Researcher: The binder covers a patch of strands and loops on a PilZ domain-containing protein from Rhodopseudomonas, where hydrophobic side chains lie among charged ones.

The target is: MTIPEKRKHRRVGFDRGVDAWIMSIDGTWRLTCKLRDASVEGARLVPSSLDKLKEKEFFLLLSSTGLAYRRCELAWINGDEIGVKFLRLKR

The starting minibinder, 76 residues long, is: NNSNQSVRNIVNLFMWPVELRIDDLGGDPKKVIRYLKMQKSKVEKIKDPKYAEAKKIILSRLDDLLKEYEEELAAQ

Co-folded model of the target and the binder:
Amino acid sequence: MTIPEKRKHRRVGFDRGVDAWIMSIDGTWRLTCKLRDASVEGARLVPSSLDKLKEKEFFLLLSSTGLAYRRCELAWINGDEIGVKFLRLKR
Amino acid sequence: NNSNQSVRNIVNLFMWPVELRIDDLGGDPKKVIRYLKMQKSKVEKIKDPKYAEAKKIILSRLDDLLKEYEEELAAQ
Repeated sequence: MTIPEKRKHRRVGFDRGVDAWIMSIDGTWRLTCKLRDASVEGARLVPSSLDKLKEKEFFLLLSSTGLAYRRCELAWINGDEIGVKFLRLKR
Repeated sequence: NNSNQSVRNIVNLFMWPVELRIDDLGGDPKKVIRYLKMQKSKVEKIKDPKYAEAKKIILSRLDDLLKEYEEELAAQ
């Protein structure tokens, strides 16, 4: 670690949530969600439907910014909220 | 709709992906500095007065990060 990144765990919140999308890895389904907060390691989301969220890995898409999506792993479910952990591909 | 976001949300929507990309680039300050300069140039070109306040904050945050990584590079 060349830089001490205290900010890796710092979460930023989003007033009223931000529109985002969850998409399956194979692209066969997607659903809307609200992004409630985020850090470099993960996010708290409110999916439009938990019933369609069958897999533990999926993509988070940030349509409002036009930025690239991030692969996620489901970490927890609490009511209508989920926590996700971002996956990094080390080659 | 995300077009009505607060200044705080606009700043966070920009800076959070910036932080993600810095993390992806790991401990390579040369790559981080190049990325940050590209983002700064892109933000400087924003002319829409709707984003004027968020732009000022984002540029300040990008300059702070650039200083941090330029000092890291100089220490190597």

Modeller: All structures and outcomes here are computed, not measured. The binder's first helix runs along target F14, D15, V40 and R70, while its third approaches target R7. Every swap is in the binder, and each step is compared with the reference, the best design so far.

Researcher: Does N9A/E72Q improve binding?

Modeller: No, predicted binding declines sharply, and no reliable pose emerges. Binder N9 lies against target F14 and D15 and hydrogen-bonds to the D15 backbone, which alanine's side chain cannot do. Binder E72 has no stable contact, so N9A is the likelier cause.

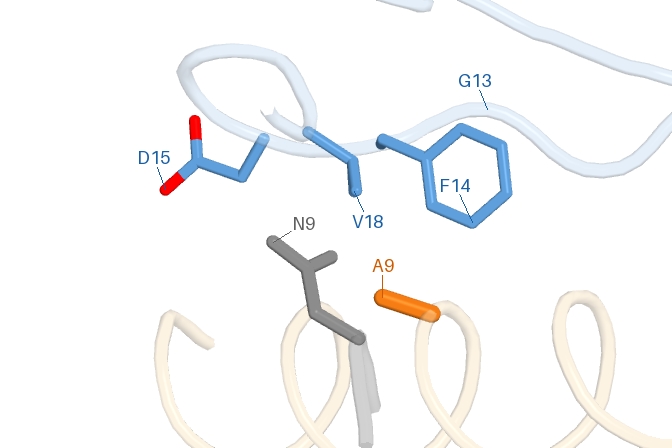
N9A near target F14 and D15, with the old side chain gray, the new one orange and target residues blue. The close-ups each come from a single predicted structure, whose polar contacts are dashed; the text follows the consensus of the predictions, so the two can differ.

Researcher: Would replacing the reference with R8L/D24Q be an improvement?

Modeller: No, a large predicted setback, with no dependable pose. Binder R8 hydrogen-bonds to the backbone of target G13 and pairs with D15, while binder D24 pairs with target R70. Neither replacement can form a salt bridge, and either loss could matter.

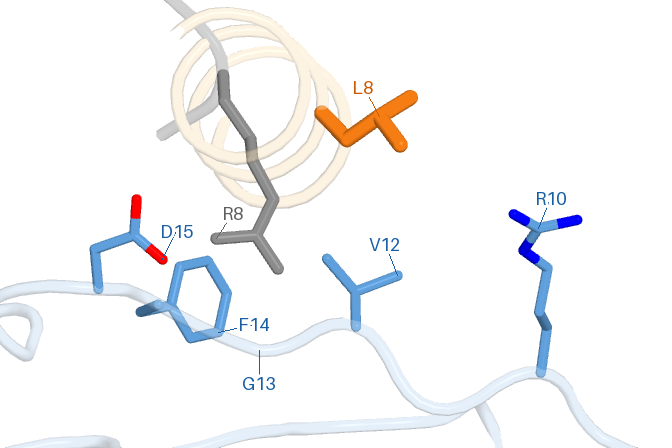
R8L beside target G13 and D15.

Researcher: How does R8Y/E72R change affinity?

Modeller: It probably lowers it greatly, as the model cannot place the binder with confidence. Tyrosine lacks the positive charge that suits target D15. Binder E72 has no contact to lose, which points toward R8 without isolating it.

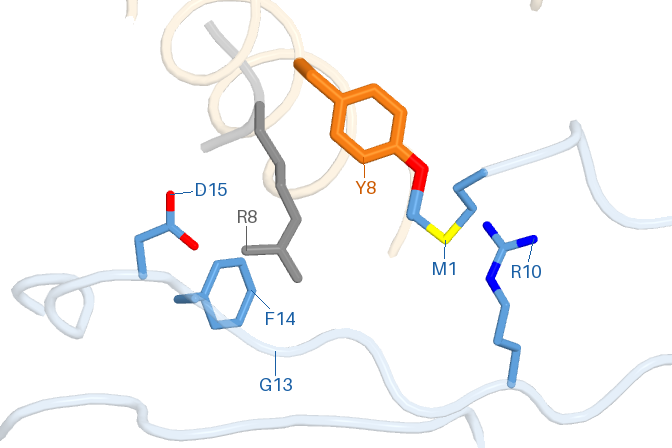
R8Y beside target G13 and D15.

Researcher: Does N4E/P17I make this a weaker binder?

Modeller: Not weaker; it is predicted to be stronger, and becomes the reference. Binder position 4 stays off the target, and position 17 only grazes target L62 either way. Removing proline may steady the first helix. Nearby, binder Q5 gains contacts with target D15 and R16, while binder N2 and S6 lose hydrogen bonds.

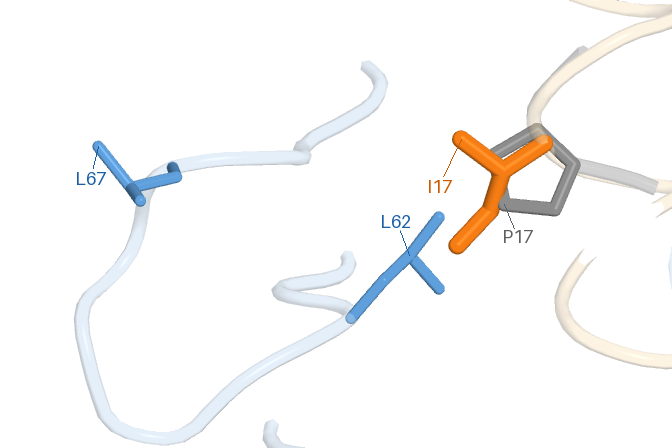
P17I near target L62 and L67.

Researcher: Does L20V/L65Q bind better than that reference?

Modeller: No, predicted binding falls steeply. Binder L20 rests on target V40, R70 and F86, with a backbone hydrogen bond to R70. The shorter valine loses F86 and that bond. Binder position 65 loses its light touch on target R7, and binder E19 and Y69 lose contacts there too, so both swaps are suspects.

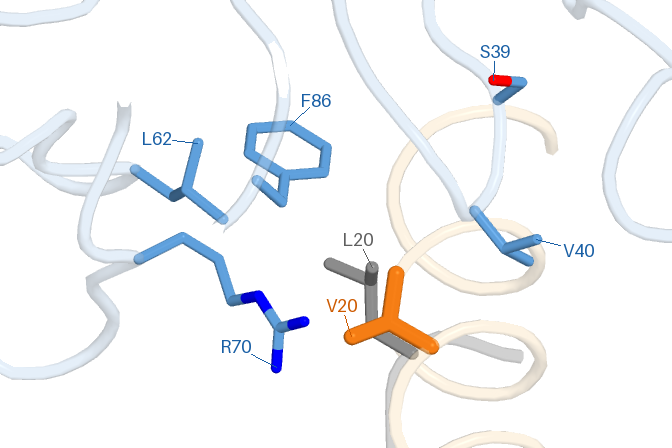
L20V among target V40, R70 and F86.

Researcher: Would moving to E19T/L20F/R21Q help?

Modeller: No, it is a major predicted setback, leaving no trustworthy pose. Threonine gives up binder E19's salt bridge to target R7, and phenylalanine may crowd the space by target V40 and F86. Binder R21 only brushes target R70.

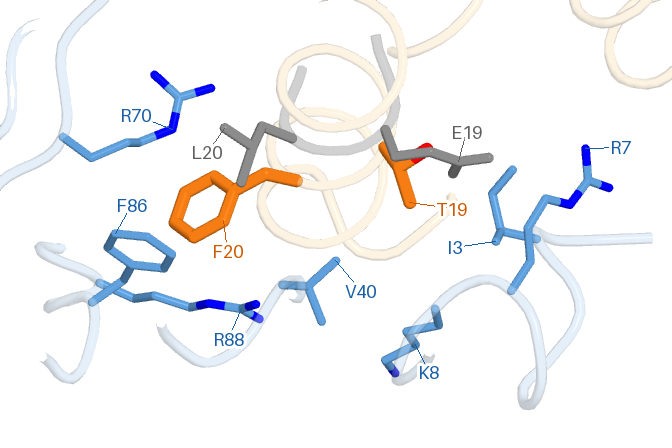
L20F and E19T with target R7, V40, R70 and F86.

Researcher: What does W16L/D28Y/R61D do to affinity?

Modeller: It probably raises it, and all three swaps carry forward. Binder L16 keeps target A38 and S39 but gives up tryptophan's contacts with L35, L62 and F86 and its hydrogen bond to the S39 backbone. Binder Y28, in a loop, gains target M1, binder I17 reaches target A68, and position 61 stays clear. A smaller residue at 16 may seat the helix better, but no swap can take sole credit.

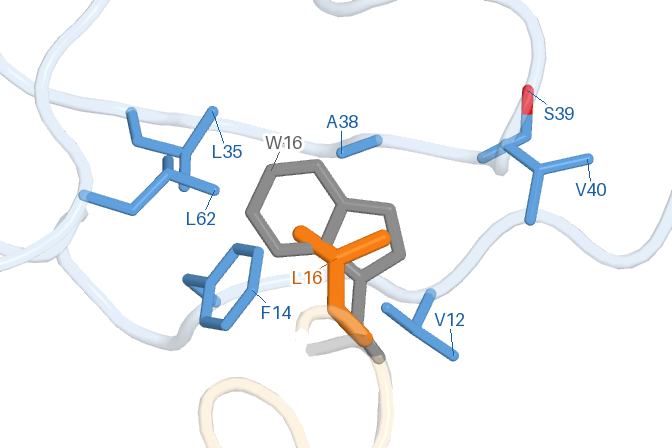
W16L among target L35, A38, S39 and L62.

Researcher: Is Q5E/Y28P a weaker binder?

Modeller: Not weaker, just about equivalent in the prediction, so the reference stays. Binder E5 remains against target D15 and adds a salt bridge to R16, while binder P28 loses target M1. These effects may cancel, or both may be minor.

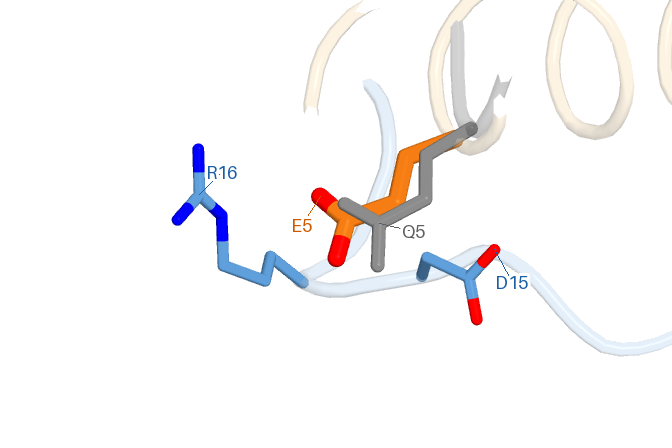
Q5E beside target D15 and R16.

Researcher: Does N9R/N12S/L20N improve binding?

Modeller: No, predicted binding drops heavily, with no credible pose. Binder N9 and N12 lie against target F14 and hydrogen-bond to the backbones of D15 and G13, respectively. Arginine may be too long for that job and serine too short. Asparagine at 20 also puts a polar group where leucine meets target V40 and F86.

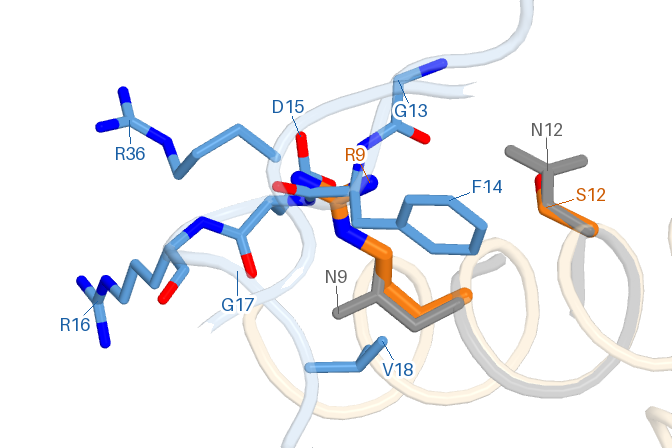
N9R and N12S, laid onto the earlier design's pose, near target G13, F14 and D15.

Researcher: Would Q5N/E72Q be a better choice than the reference?

Modeller: No, it is predicted to be a lateral change. Binder position 5 lets go of target D15, and position 72 trades a hydrogen bond with target T2 for a faint touch. Neither contact looks essential, which strengthens the suspicion against N9A in the first step.

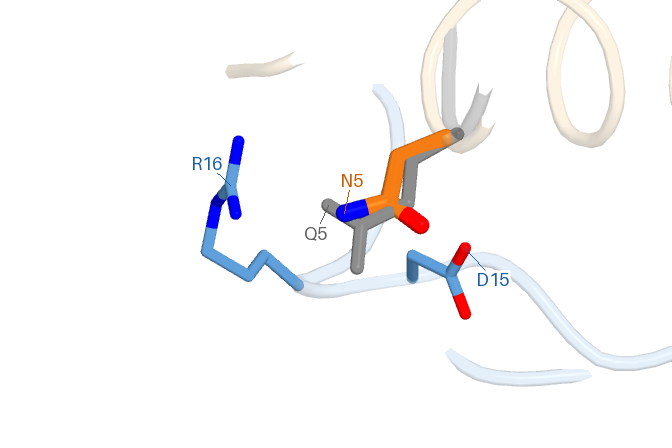
Q5N near target D15 and R16.

Researcher: How does N12Y/L13E/G26L affect affinity?

Modeller: It probably lowers it a great deal, and the pose becomes uncertain. Tyrosine replaces the small amide that bonds to the backbone of target G13, and glutamate brings charge where binder L13 meets target F14. Both look costly, while binder G26 only skims target M1.

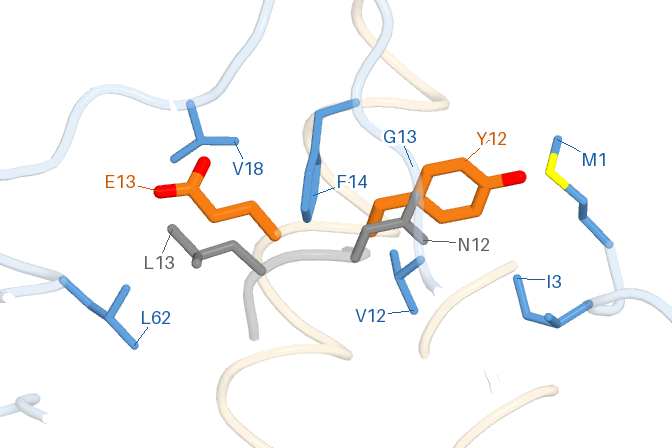
N12Y and L13E around target V12, G13 and F14.

Researcher: Does Q5F/N9P/Y28K weaken the binder?

Modeller: Yes, it is predicted to be much weaker, with no convincing pose. Proline removes binder N9's bond to the target D15 backbone and may distort the helix. Binder positions 5 and 28, which touch target D15 and M1, tolerate other swaps, so N9P is the main suspect.

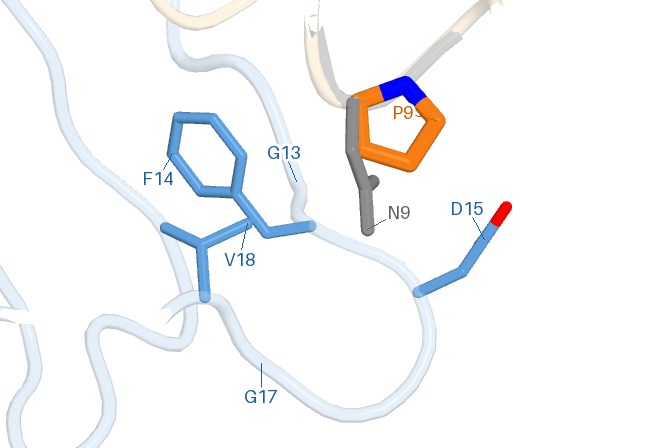
N9P, laid onto the earlier design's pose, near target F14, D15 and V18.

Researcher: Is binding improved with L13I/Y28I?

Modeller: No, predicted binding declines markedly. Binder I13 keeps target F14 and even adds L62, while I28 loses target M1, as proline does without evident harm. The contacts don't explain the drop, though isoleucine's branching near the backbone may suit this helix position poorly.

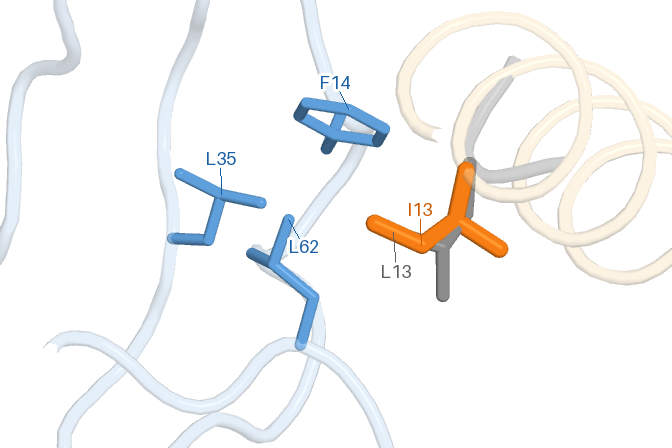
L13I among target F14, L35 and L62.

Researcher: Would switching to E19I/D23K/E68M be an improvement?

Modeller: No, a severe predicted setback, without a reliable pose. Binder E19 and E68 both form salt bridges with target R7, and their replacements are uncharged. Binder D23 only grazes target R88, but lysine there may be repelled by it.

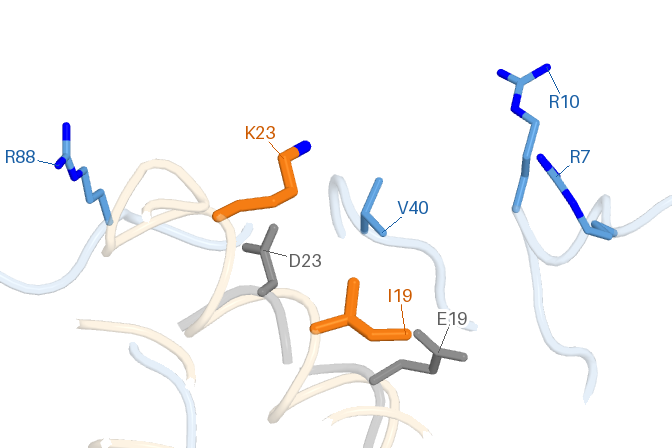
E19I and D23K near target R7, R10 and R88.

Researcher: How does R21K/K67V change affinity?

Modeller: It probably leaves it about unchanged, so the reference stays. Neither binder residue holds the target steadily beforehand. Afterward, K21 just brushes target R70 and V67 remains clear.

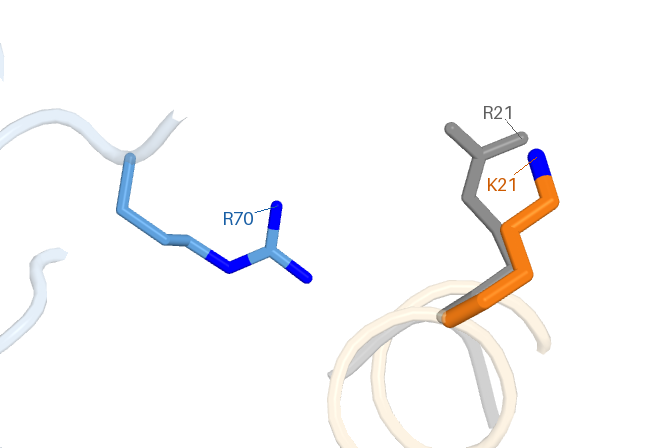
R21K near target R70.

Researcher: Does N9H/L13W give a weaker binder?

Modeller: Yes, a far weaker one is predicted, with no settled pose. Both swaps put rings in place of smaller side chains that lie on target F14. The bulk may push the helix away and break binder position 9's bond to the target D15 backbone.

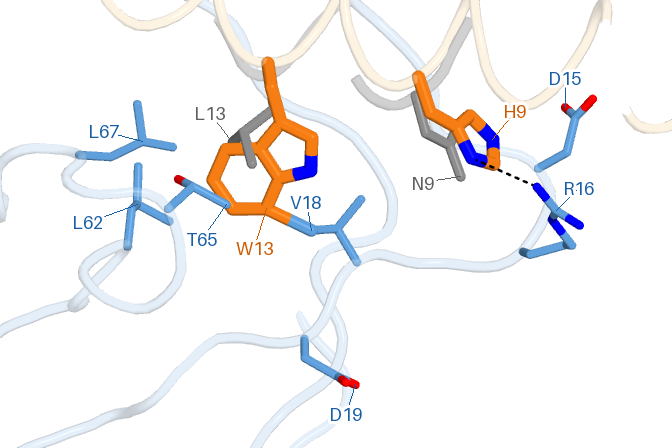
N9H and L13W near target D15, V18 and L62.

Researcher: Does Q5A/D23Q improve binding?

Modeller: Yes, predicted binding improves, and this becomes the reference. Binder A5 still rests on target D15. Where binder D23 only grazes target R88, the longer, neutral glutamine lies against it and hydrogen-bonds to R70. That plausibly explains the gain, though Q5A may contribute.

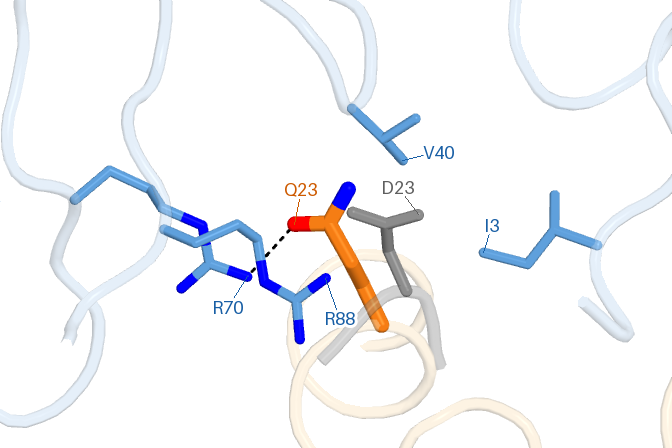
D23Q with target V40, R70 and R88.

Researcher: Which design comes out best overall?

Modeller: That one, carrying N4E/Q5A/W16L/P17I/D23Q/D28Y/R61D. Its modelled interface is confident, and it is predicted to bind far better than the start.

Its sequence is: NNSEASVRNIVNLFMLIVELRIQDLGGYPKKVIRYLKMQKSKVEKIKDPKYAEAKKIILSDLDDLLKEYEEELAAQ

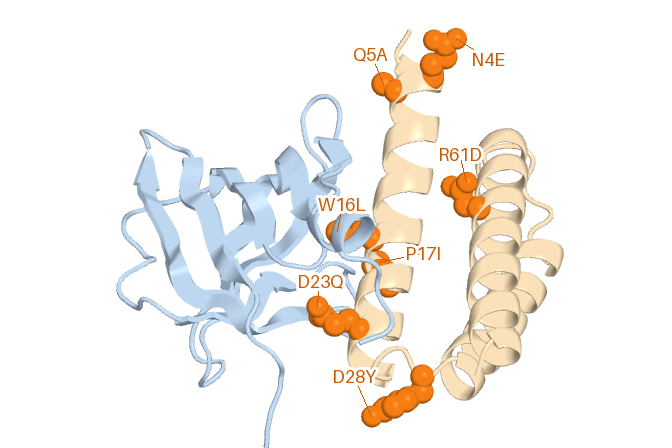
The final complex, with the target pale blue, the binder pale orange and side chains that differ from the start as orange spheres.

Researcher: What does this target want from a binder?

Modeller: The predictions favor a first helix with asparagines at binder positions 9 and 12, bonding to the backbones of target D15 and G13, and arginine at 8, pairing with D15. They favor leucine at 13 against target F14 and at 20 against V40 and F86. Leucine at 16 and isoleucine at 17 fit the neighboring surface, by target A38, S39 and L62.

Around that core, they favor acidic binder residues at 19 and 68 for target R7 and at 24 for R70, with glutamine at 23 reaching R70 and R88. Binder positions 5, 21, 28, 67 and 72 look more forgiving.

They disfavor resizing or charging binder positions 9, 12, 13 and 20, proline within the first helix, and stripping the charges that pair with target R7, D15 and R70. Since the swaps come in groups, each of these preferences is an inference.